# An antibody Fv against XisI, side chain by side chain

The starting design was an antibody Fv that sat across two helical stretches, and the loops beside them, on the bacterial protein XisI. All structures and binding effects described here were computed rather than measured, and may be mistaken.

Target sequence: MDKITEYKTIVSALVTEIAEMTPADEQAETQLIIDNERGHYLLFSVGWQQNRREYLPFVHIDIQPNGRVYIQHDGTDLKIALLLVEKGIPKQDIVLAFQAPHRRHLIGEFAVA

Starting Fv: VH: QVQLQESGPGLVKPSETLSLTCTVSGFSVSRYALHWVRQAPGKGLEWLGVILRNGKTYYNTPFTSRLTISVDTSKNQFSLKLSSVTAADTAVYYCARDDGFVIDHWGQGTLVTVSS VL: EIVLTQSPDFQSVTPKEKVTITCRASQSEISYVHWYQQKPDQSPKLLIKHTSELESGIPSRFSGSGSGTDFTLTINSLEAEDAATYYCQQRKLAIVTFGQGTKLEIK

Folding the sequences together gives this model.
Amino acid sequence: MDKITEYKTIVSALVTEIAEMTPADEQAETQLIIDNERGHYLLFSVGWQQNRREYLPFVHIDIQPNGRVYIQHDGTDLKIALLLVEKGIPKQDIVLAFQAPHRRHLIGEFAVA
Amino acid sequence: QVQLQESGPGLVKPSETLSLTCTVSGFSVSRYALHWVRQAPGKGLEWLGVILRNGKTYYNTPFTSRLTISVDTSKNQFSLKLSSVTAADTAVYYCARDDGFVIDHWGQGTLVTVSS
Amino acid sequence: EIVLTQSPDFQSVTPKEKVTITCRASQSEISYVHWYQQKPDQSPKLLIKHTSELESGIPSRFSGSGSGTDFTLTINSLEAEDAATYYCQQRKLAIVTFGQGTKLEIK
Repeated sequence: MDKITEYKTIVSALVTEIAEMTPADEQAETQLIIDNERGHYLLFSVGWQQNRREYLPFVHIDIQPNGRVYIQHDGTDLKIALLLVEKGIPKQDIVLAFQAPHRRHLIGEFAVA
Repeated sequence: QVQLQESGPGLVKPSETLSLTCTVSGFSVSRYALHWVRQAPGKGLEWLGVILRNGKTYYNTPFTSRLTISVDTSKNQFSLKLSSVTAADTAVYYCARDDGFVIDHWGQGTLVTVSS
Repeated sequence: EIVLTQSPDFQSVTPKEKVTITCRASQSEISYVHWYQQKPDQSPKLLIKHTSELESGIPSRFSGSGSGTDFTLTINSLEAEDAATYYCQQRKLAIVTFGQGTKLEIK
């Protein structure tokens, strides 16, 4: 199994487990969106809280053709980057894309691009 | 408000199956991950396992061959079955709710004694 | 397999003392610990979540801190009702691990 396919399997399993651990709400649905071909993995909260639209991505992970895993958004308290490391993705292959590019060098252990 | 209550026999004979039910109110069992935890007399908390919203289960390693956790959505209950019990399985058994981050609510616990 | 080791296992304490309980992870860094209080003959109750966030209704004399492998629960000015066993807990998604517990008794 090549590196990109392995990472897709790990990320897909991770976002699925997060979705299944997240409580279901009658007024807002957790939607899991997986595009394995293009490497996009998202969790959305979608619905209505009374008169307020709830439409919020709270997890967004991309796997780029360069073989790196980009965390575009982590709206959880789980520290998804560390969970990915525990599942076998080296820190050098993880980009904290929610950080500005110039701040990524300050983080040190993760990939900058 | 959110409540969980364990029920089942307080005495189970060795080699038989321990069977407990958790009845919940204030939430639906179908909307939360749900745990079983036990505590032998004078000992610490021991995590047994969890059932996720999609019915997938994870069990603590020593229990994988003996433990079954299941959900009955129509009765708003989930249950534990532990087969082939011994005196070492004597404990207070707790059911508990997972809010996706922490175990936020616990049942009051029920003592199960394994004795001849 | 992560093991959480608490210290001390037991402590006899006097009211109004400051008490510190530690929780140490056996291997790699963990993101958070959560703390539970269990009074005699009661079920556990969540005290602190995500290392330092007090649960609603918990007195401000309780606080939590730590990072990496080392975490602490502090009780500033102990009260008699705080006699209980305290557990730290961590998780890897669905998998949960508890520390062995720290029992506090009032002198």

Binder residues are marked HC (heavy chain) or LC (light chain) and numbered sequentially along each chain, not by an antibody scheme. Residues without a chain label belong to XisI.

The heavy chain covered the target from Ala19 to Glu26, with HC Arg53 hydrogen bonding to the backbone and HC Arg31 pairing with Glu26. LC Leu93 lay against Leu14, Glu17, Met21 and Leu83, while the light chain's first two binding loops, CDR-L1 and CDR-L2, met the target around Asp77. Each step below was made from, and compared with, the best design up to that point, called the parent sequence.

## CDR-L1 and CDR-H2

Step 1 changed LC glutamate 29 to isoleucine, and computed binding went down. The glutamate had only grazed the target's Glu86, yet the variant could not be placed reliably on XisI. So faint a contact does not explain the loss.

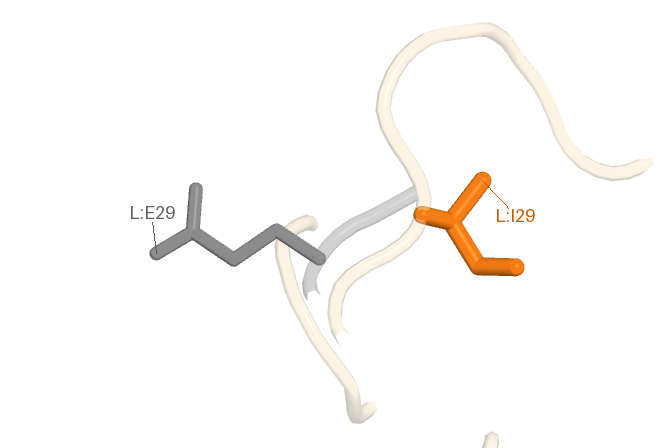
LC glutamate 29 to isoleucine, overlaid on the parent pose, with the old side chain gray and the new one orange; target residues, blue elsewhere, are too distant to appear. In every panel, a dashed line is a polar contact in that particular model; the description keeps to bonds found in a majority of the models.

Step 2 combined HC arginine 53 to tyrosine with HC tyrosine 58 to lysine, and ranked lower. The arginine had hydrogen bonded to the backbone of Ala19, Glu20 and Thr22, whereas HC Tyr58 hardly reached Glu17. No dependable pose emerged. Tyrosine cannot reproduce arginine's fan of hydrogen bond donors, a plausible cause, though neither substitution was tested alone.

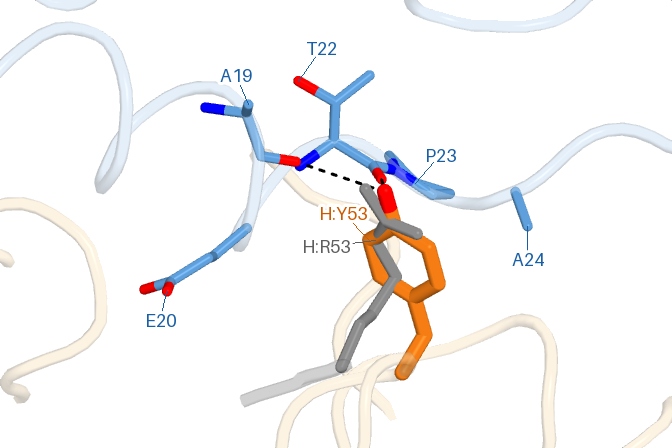
HC arginine 53 to tyrosine, beside target Ala19, Glu20 and Thr22 to Ala24.

## The Glu17 helix and the loop beyond it

In step 3, LC alanine 94 became serine, and the predicted effect was strongly positive. Alanine had held Glu17 through a backbone hydrogen bond alone. Serine kept that bond and added another from its hydroxyl, a good partner for a carboxylate. HC Tyr58 also settled against Glu17 and hydrogen bonded to it, suggesting that one small polar group helped both chains engage the same residue. This became the parent sequence.

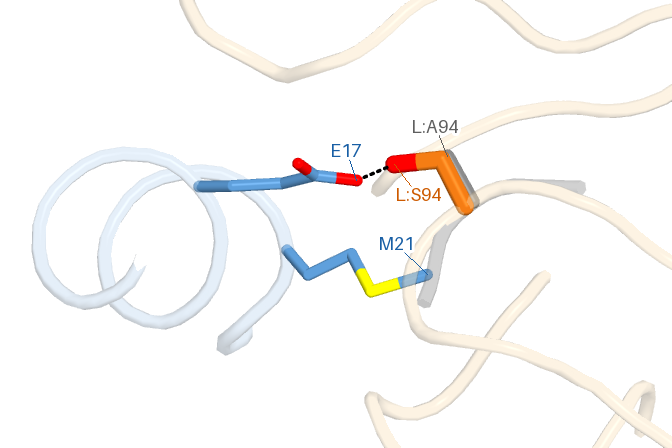
LC alanine 94 to serine, with target Glu17 and Met21.

Step 4 took HC arginine 31 to asparagine and LC lysine 92 to histidine. The ranking held roughly level, so the parent stayed. Salt bridges to Glu26 and Glu86 disappeared, but HC Asn31 kept the backbone bond to Ala24, and LC His92 hydrogen bonded to Glu86 while touching Leu83. Neither charge pair seemed essential.

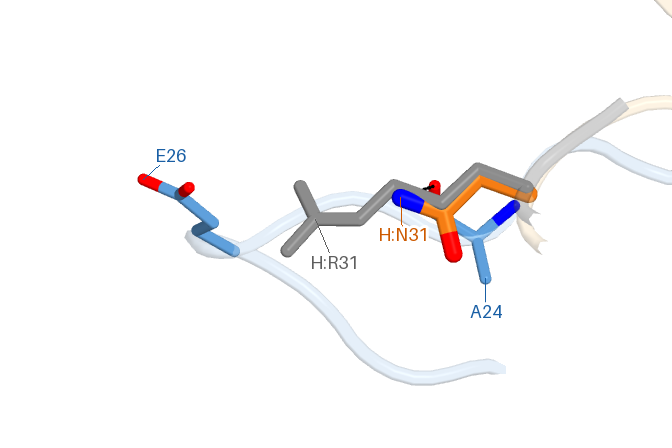
HC arginine 31 to asparagine, with target Ala24 and Glu26.

Step 5 paired HC arginine 31 to asparagine with HC arginine 53 to asparagine. Computed binding fell sharply, and the Fv's position became uncertain. Since the first substitution had been tolerated in step 4, suspicion fell on the second: asparagine is probably too short to span the target backbone from Ala19 to Thr22.

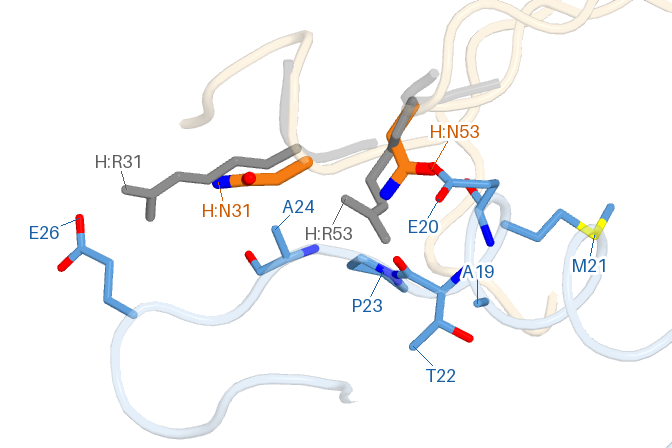
HC arginines 31 and 53 to asparagine, overlaid on the parent pose near target Ala19 to Ala24 and Glu26.

Step 6, HC aspartate 99 to lysine with LC serine 94 to tyrosine, ranked far lower. HC position 99 stayed at the fringe of Pro23. LC Tyr94 leaned on Glu17 and Met21 but made neither of serine's hydrogen bonds, and HC Tyr58 lost its packing against Glu17. New contacts from HC Phe101 to Met21 and Leu78 evidently did not compensate.

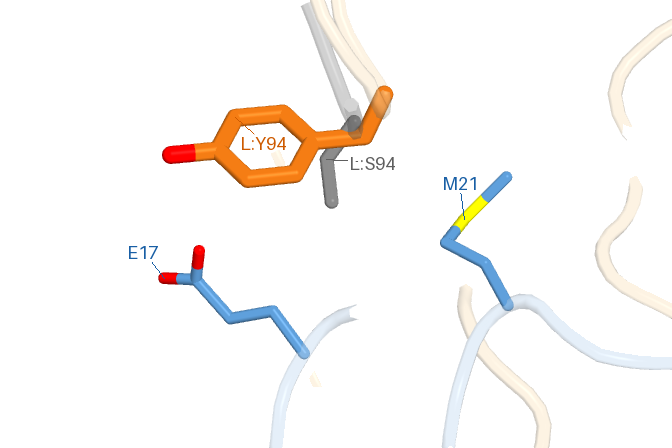
LC serine 94 to tyrosine, with target Glu17 and Met21.

Step 7 changed LC tyrosine 32 to histidine and LC serine 94 to leucine, with a strongly negative predicted effect. Histidine rested on Asp77 much as tyrosine had. Leucine traded both hydrogen bonds to Glu17 for packing against Glu17 and Met21, and HC Arg53 lost its backbone bond to Glu20. As in step 6, bulk looked a poor replacement for polar contacts with the glutamate.

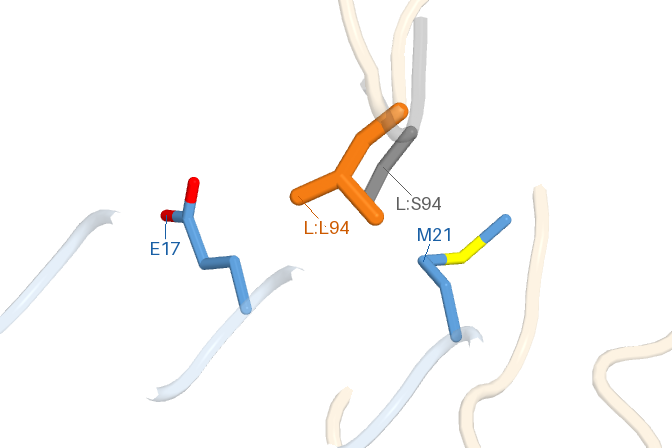
LC serine 94 to leucine, with target Glu17 and Met21.

In step 8, HC arginine 31 went to serine and LC arginine 91 to tyrosine. Computed binding went up. HC Ser31 gave up the Glu26 salt bridge but retained the backbone bond to Ala24. LC Tyr91 pressed against Met21, which the arginine had scarcely reached, and HC Phe101 gained contacts with Ile18, Met21 and Leu78. A better packed hydrophobic patch may explain the gain, though the two substitutions were not separated. Both were carried forward.

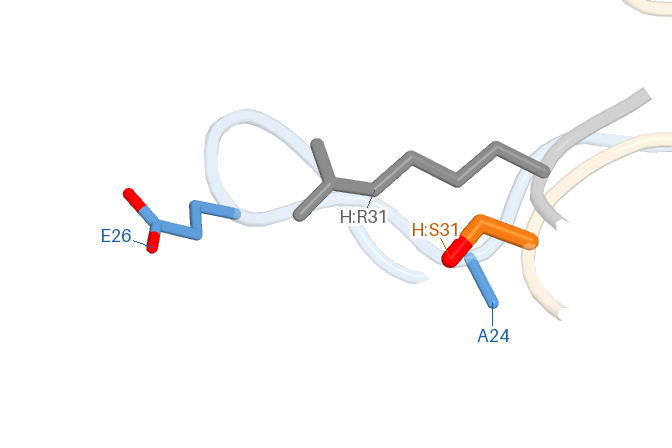
HC arginine 31 to serine, with target Ala24 and Glu26.

## The Met21 patch and its surroundings

Step 9 changed HC leucine 34 to histidine and LC glutamate 29 to isoleucine. The predicted effect was about neutral, and neither was kept. HC position 34 had no lasting contact with XisI in either form. LC position 29 exchanged the salt bridge it now made with Lys79 for nonpolar contact with Leu82, possibly an even trade.

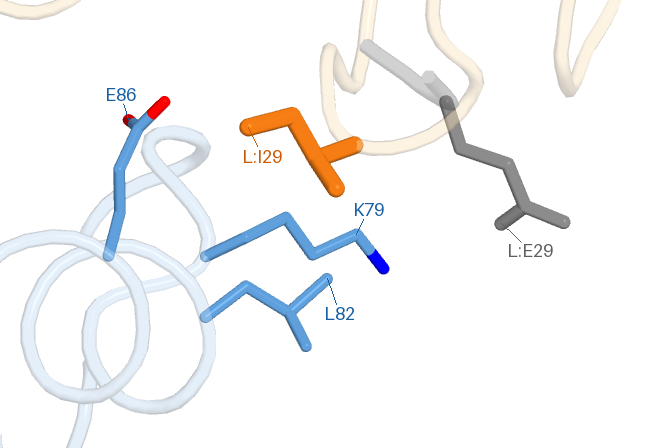
LC glutamate 29 to isoleucine, with target Lys79, Leu82 and Glu86.

Step 10 replaced HC tyrosine 58 with arginine and LC serine 94 with methionine, and ranked far lower. Both original side chains had hydrogen bonded to Glu17. Removing the two hydroxyls together probably undid that anchor, but the variant had no trustworthy pose in which to check.

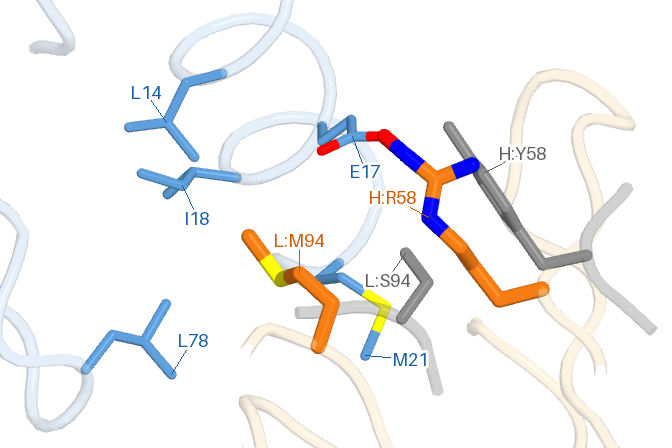
LC serine 94 to methionine and HC tyrosine 58 to arginine, with target Leu14, Glu17, Ile18, Met21 and Leu78.

With HC leucine 52 to phenylalanine and HC tyrosine 58 to glutamine, step 11 sent computed binding down. The phenylalanine added Glu17 to leucine's contacts with Glu20 and Met21, but the glutamine lost tyrosine's hydrogen bond and packing at Glu17. HC Arg53 also let go of Glu20, perhaps displaced by its larger neighbor. These losses apparently outweighed packing gained elsewhere on Met21 and Asp77.

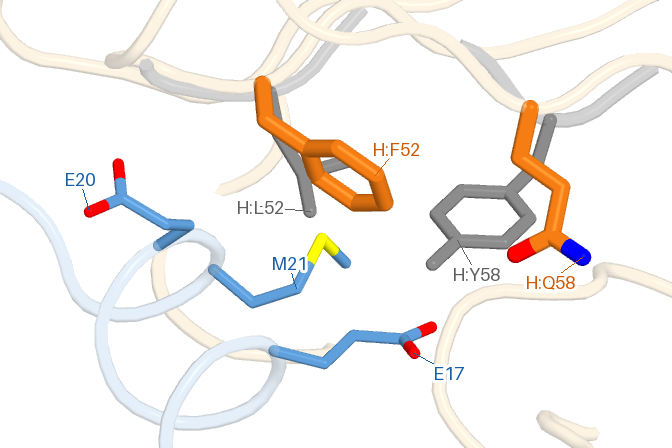
HC leucine 52 to phenylalanine and HC tyrosine 58 to glutamine, with target Glu17, Glu20 and Met21.

Step 12, HC aspartate 99 to methionine plus LC isoleucine 30 to tyrosine, ranked about level with the parent, which was retained. The larger side chains reached Pro23 and Leu82 respectively, and LC His50 met Asp77. In return, LC Glu29 lost its salt bridge to Lys79, and LC Ser31 lost its hold on Asp77 and Lys79. The gains and losses seemed to cancel.

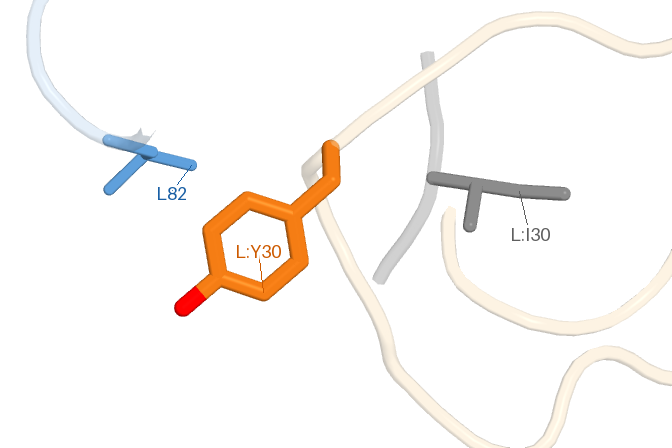
LC isoleucine 30 to tyrosine, with target Leu82.

Step 13 took HC tyrosine 58 to histidine and HC phenylalanine 101 to tryptophan. Computed binding was essentially unchanged, and the parent stayed. Each new ring did its predecessor's job: histidine hydrogen bonded to Glu17, and tryptophan covered Ile18, Met21 and Leu78. Some other contacts slipped, including the backbone bond from LC Ser94 to Glu17, without an evident net cost.

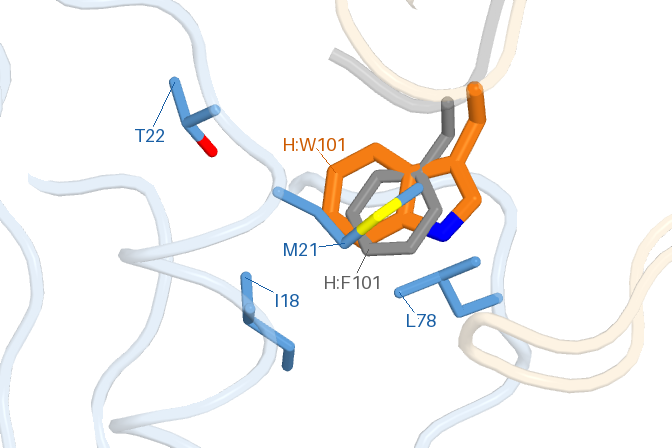
HC phenylalanine 101 to tryptophan, with target Ile18, Met21, Thr22 and Leu78.

Step 14 returned HC serine 31 to arginine and changed HC glycine 100 to aspartate. The predicted effect was strongly negative, and no reliable binding arrangement remained. Arginine had been accommodated in earlier parents, making the aspartate the likelier cause. The glycine had skimmed Met21, Thr22 and Pro23, where a charged side chain might find neither room nor a partner.

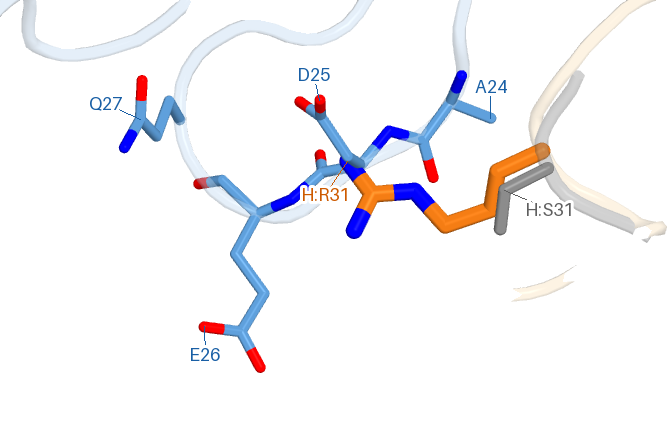
HC serine 31 to arginine, overlaid on the parent pose beside target Ala24 to Gln27.

Step 15 changed HC leucine 52 to asparagine and HC aspartate 99 to threonine, and ranked lower. Threonine, like aspartate, only brushed Pro23. HC Asn52 gained a hydrogen bond to Glu20 but left Met21, while Glu20 lost its salt bridge with HC Arg53 and its bond with HC Asn54. The pairing of LC Glu29 with Lys79 also broke. The new hydrogen bond may have cost more than it supplied.

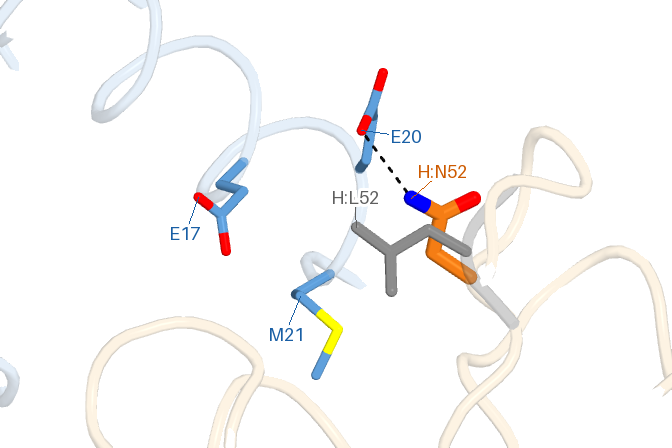
HC leucine 52 to asparagine, with target Glu17, Glu20 and Met21.

## CDR-L1 along Asp77 to Glu86

Step 16 combined LC glutamate 29 to isoleucine with LC tyrosine 32 to serine. It ranked higher and became the parent sequence. In place of the Lys79 salt bridge, LC Ile29 nestled against Leu82, Leu83 and Glu86. LC Ser32 added a hydrogen bond to Asp77, and the backbone of LC Ile30 gained one to Lys79.

The same isoleucine had been unfavorable in step 1 and part of a neutral pair in step 9. The smaller serine may have let the loop settle closer to the helix, although its own contribution was never isolated.

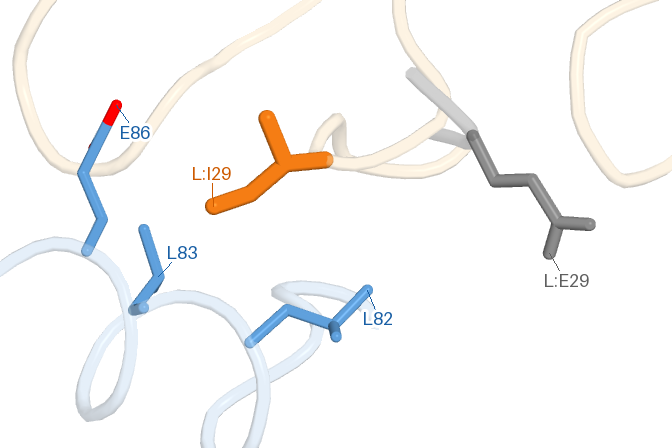
LC glutamate 29 to isoleucine, with the previous binder overlaid on the new pose near target Leu82, Leu83 and Glu86.

## CDR-H2 at Glu20

In step 17, HC asparagine 54 became alanine, with no clear predicted effect, so the parent was kept. Alanine still touched Glu20, although the backbone hydrogen bond and the neighboring salt bridge from HC Arg53 were lost. Those two interactions with Glu20 appeared dispensable here.

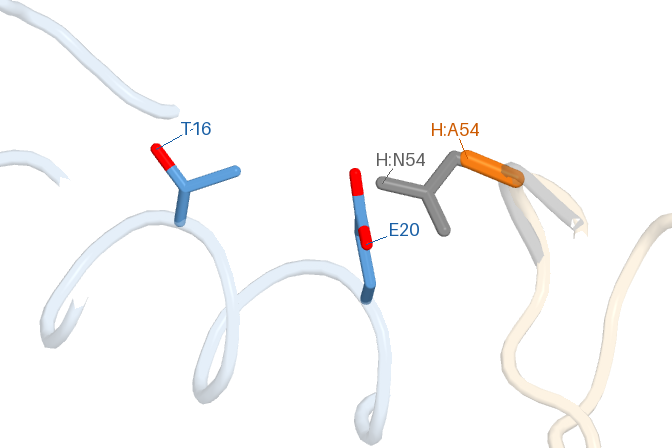
HC asparagine 54 to alanine, with target Thr16 and Glu20.

Step 18 changed HC arginine 53 to serine, and computed binding dropped steeply. The arginine had bonded to the backbone of Ala19, Glu20 and Thr22, paired with Glu20's charge, and lain along Pro23 and Ala24. Without it, the Fv had no well-defined placement. Since the salt bridge had been expendable in step 17, the backbone bonds and packing were probably the greater loss.

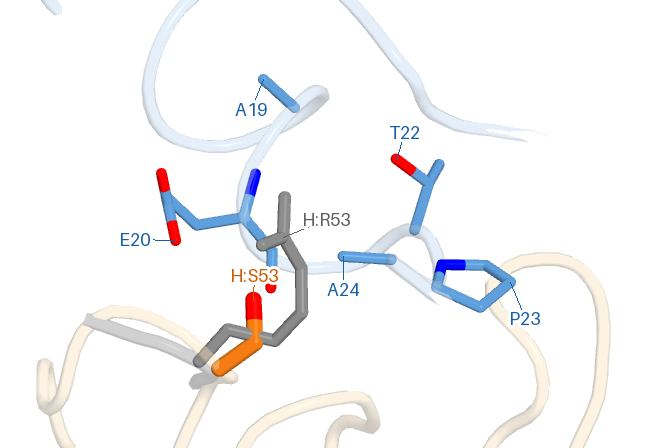
HC arginine 53 to serine, overlaid on the parent pose beside target Ala19, Glu20 and Thr22 to Ala24.

## The whole interface

The best design in the series came from step 16. It ranked far higher than the start, with a confidently predicted interface, and differed from it at HC Ser31, LC Ile29, LC Ser32, LC Tyr91 and LC Ser94.

Final Fv: VH: QVQLQESGPGLVKPSETLSLTCTVSGFSVSSYALHWVRQAPGKGLEWLGVILRNGKTYYNTPFTSRLTISVDTSKNQFSLKLSSVTAADTAVYYCARDDGFVIDHWGQGTLVTVSS VL: EIVLTQSPDFQSVTPKEKVTITCRASQSIISSVHWYQQKPDQSPKLLIKHTSELESGIPSRFSGSGSGTDFTLTINSLEAEDAATYYCQQYKLSIVTFGQGTKLEIK

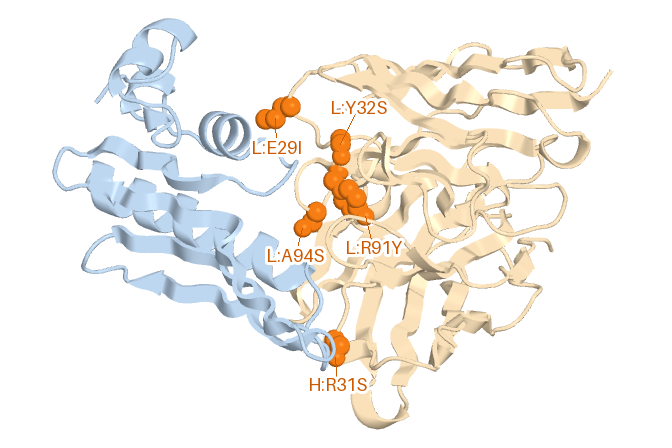
The final complex, with XisI pale blue, the Fv pale orange and side chains that differ from the start as orange spheres.

The predictions favored two polar anchors. One was arginine at HC 53, reaching the target backbone where helix turned into loop. The other surrounded Glu17, with a small serine at LC 94 and a hydrogen bonding ring, tyrosine or histidine, at HC 58.

Around Met21 they favored nonpolar packing from leucine at HC 52, tyrosine at LC 91 and an aromatic ring at HC 101. Along Asp77 to Glu86, they preferred isoleucine at LC 29 together with serine at LC 32. HC 31 bonded through its backbone and accepted several side chains, and the salt bridges to Glu26 and Glu86 seemed replaceable.

The predictions argued most directly against replacing HC Arg53. On the evidence of paired substitutions, they also disfavored bulky residues at LC 94, side chains at HC 58 that gave up the bond to Glu17, asparagine at HC 52, and aspartate in place of HC Gly100.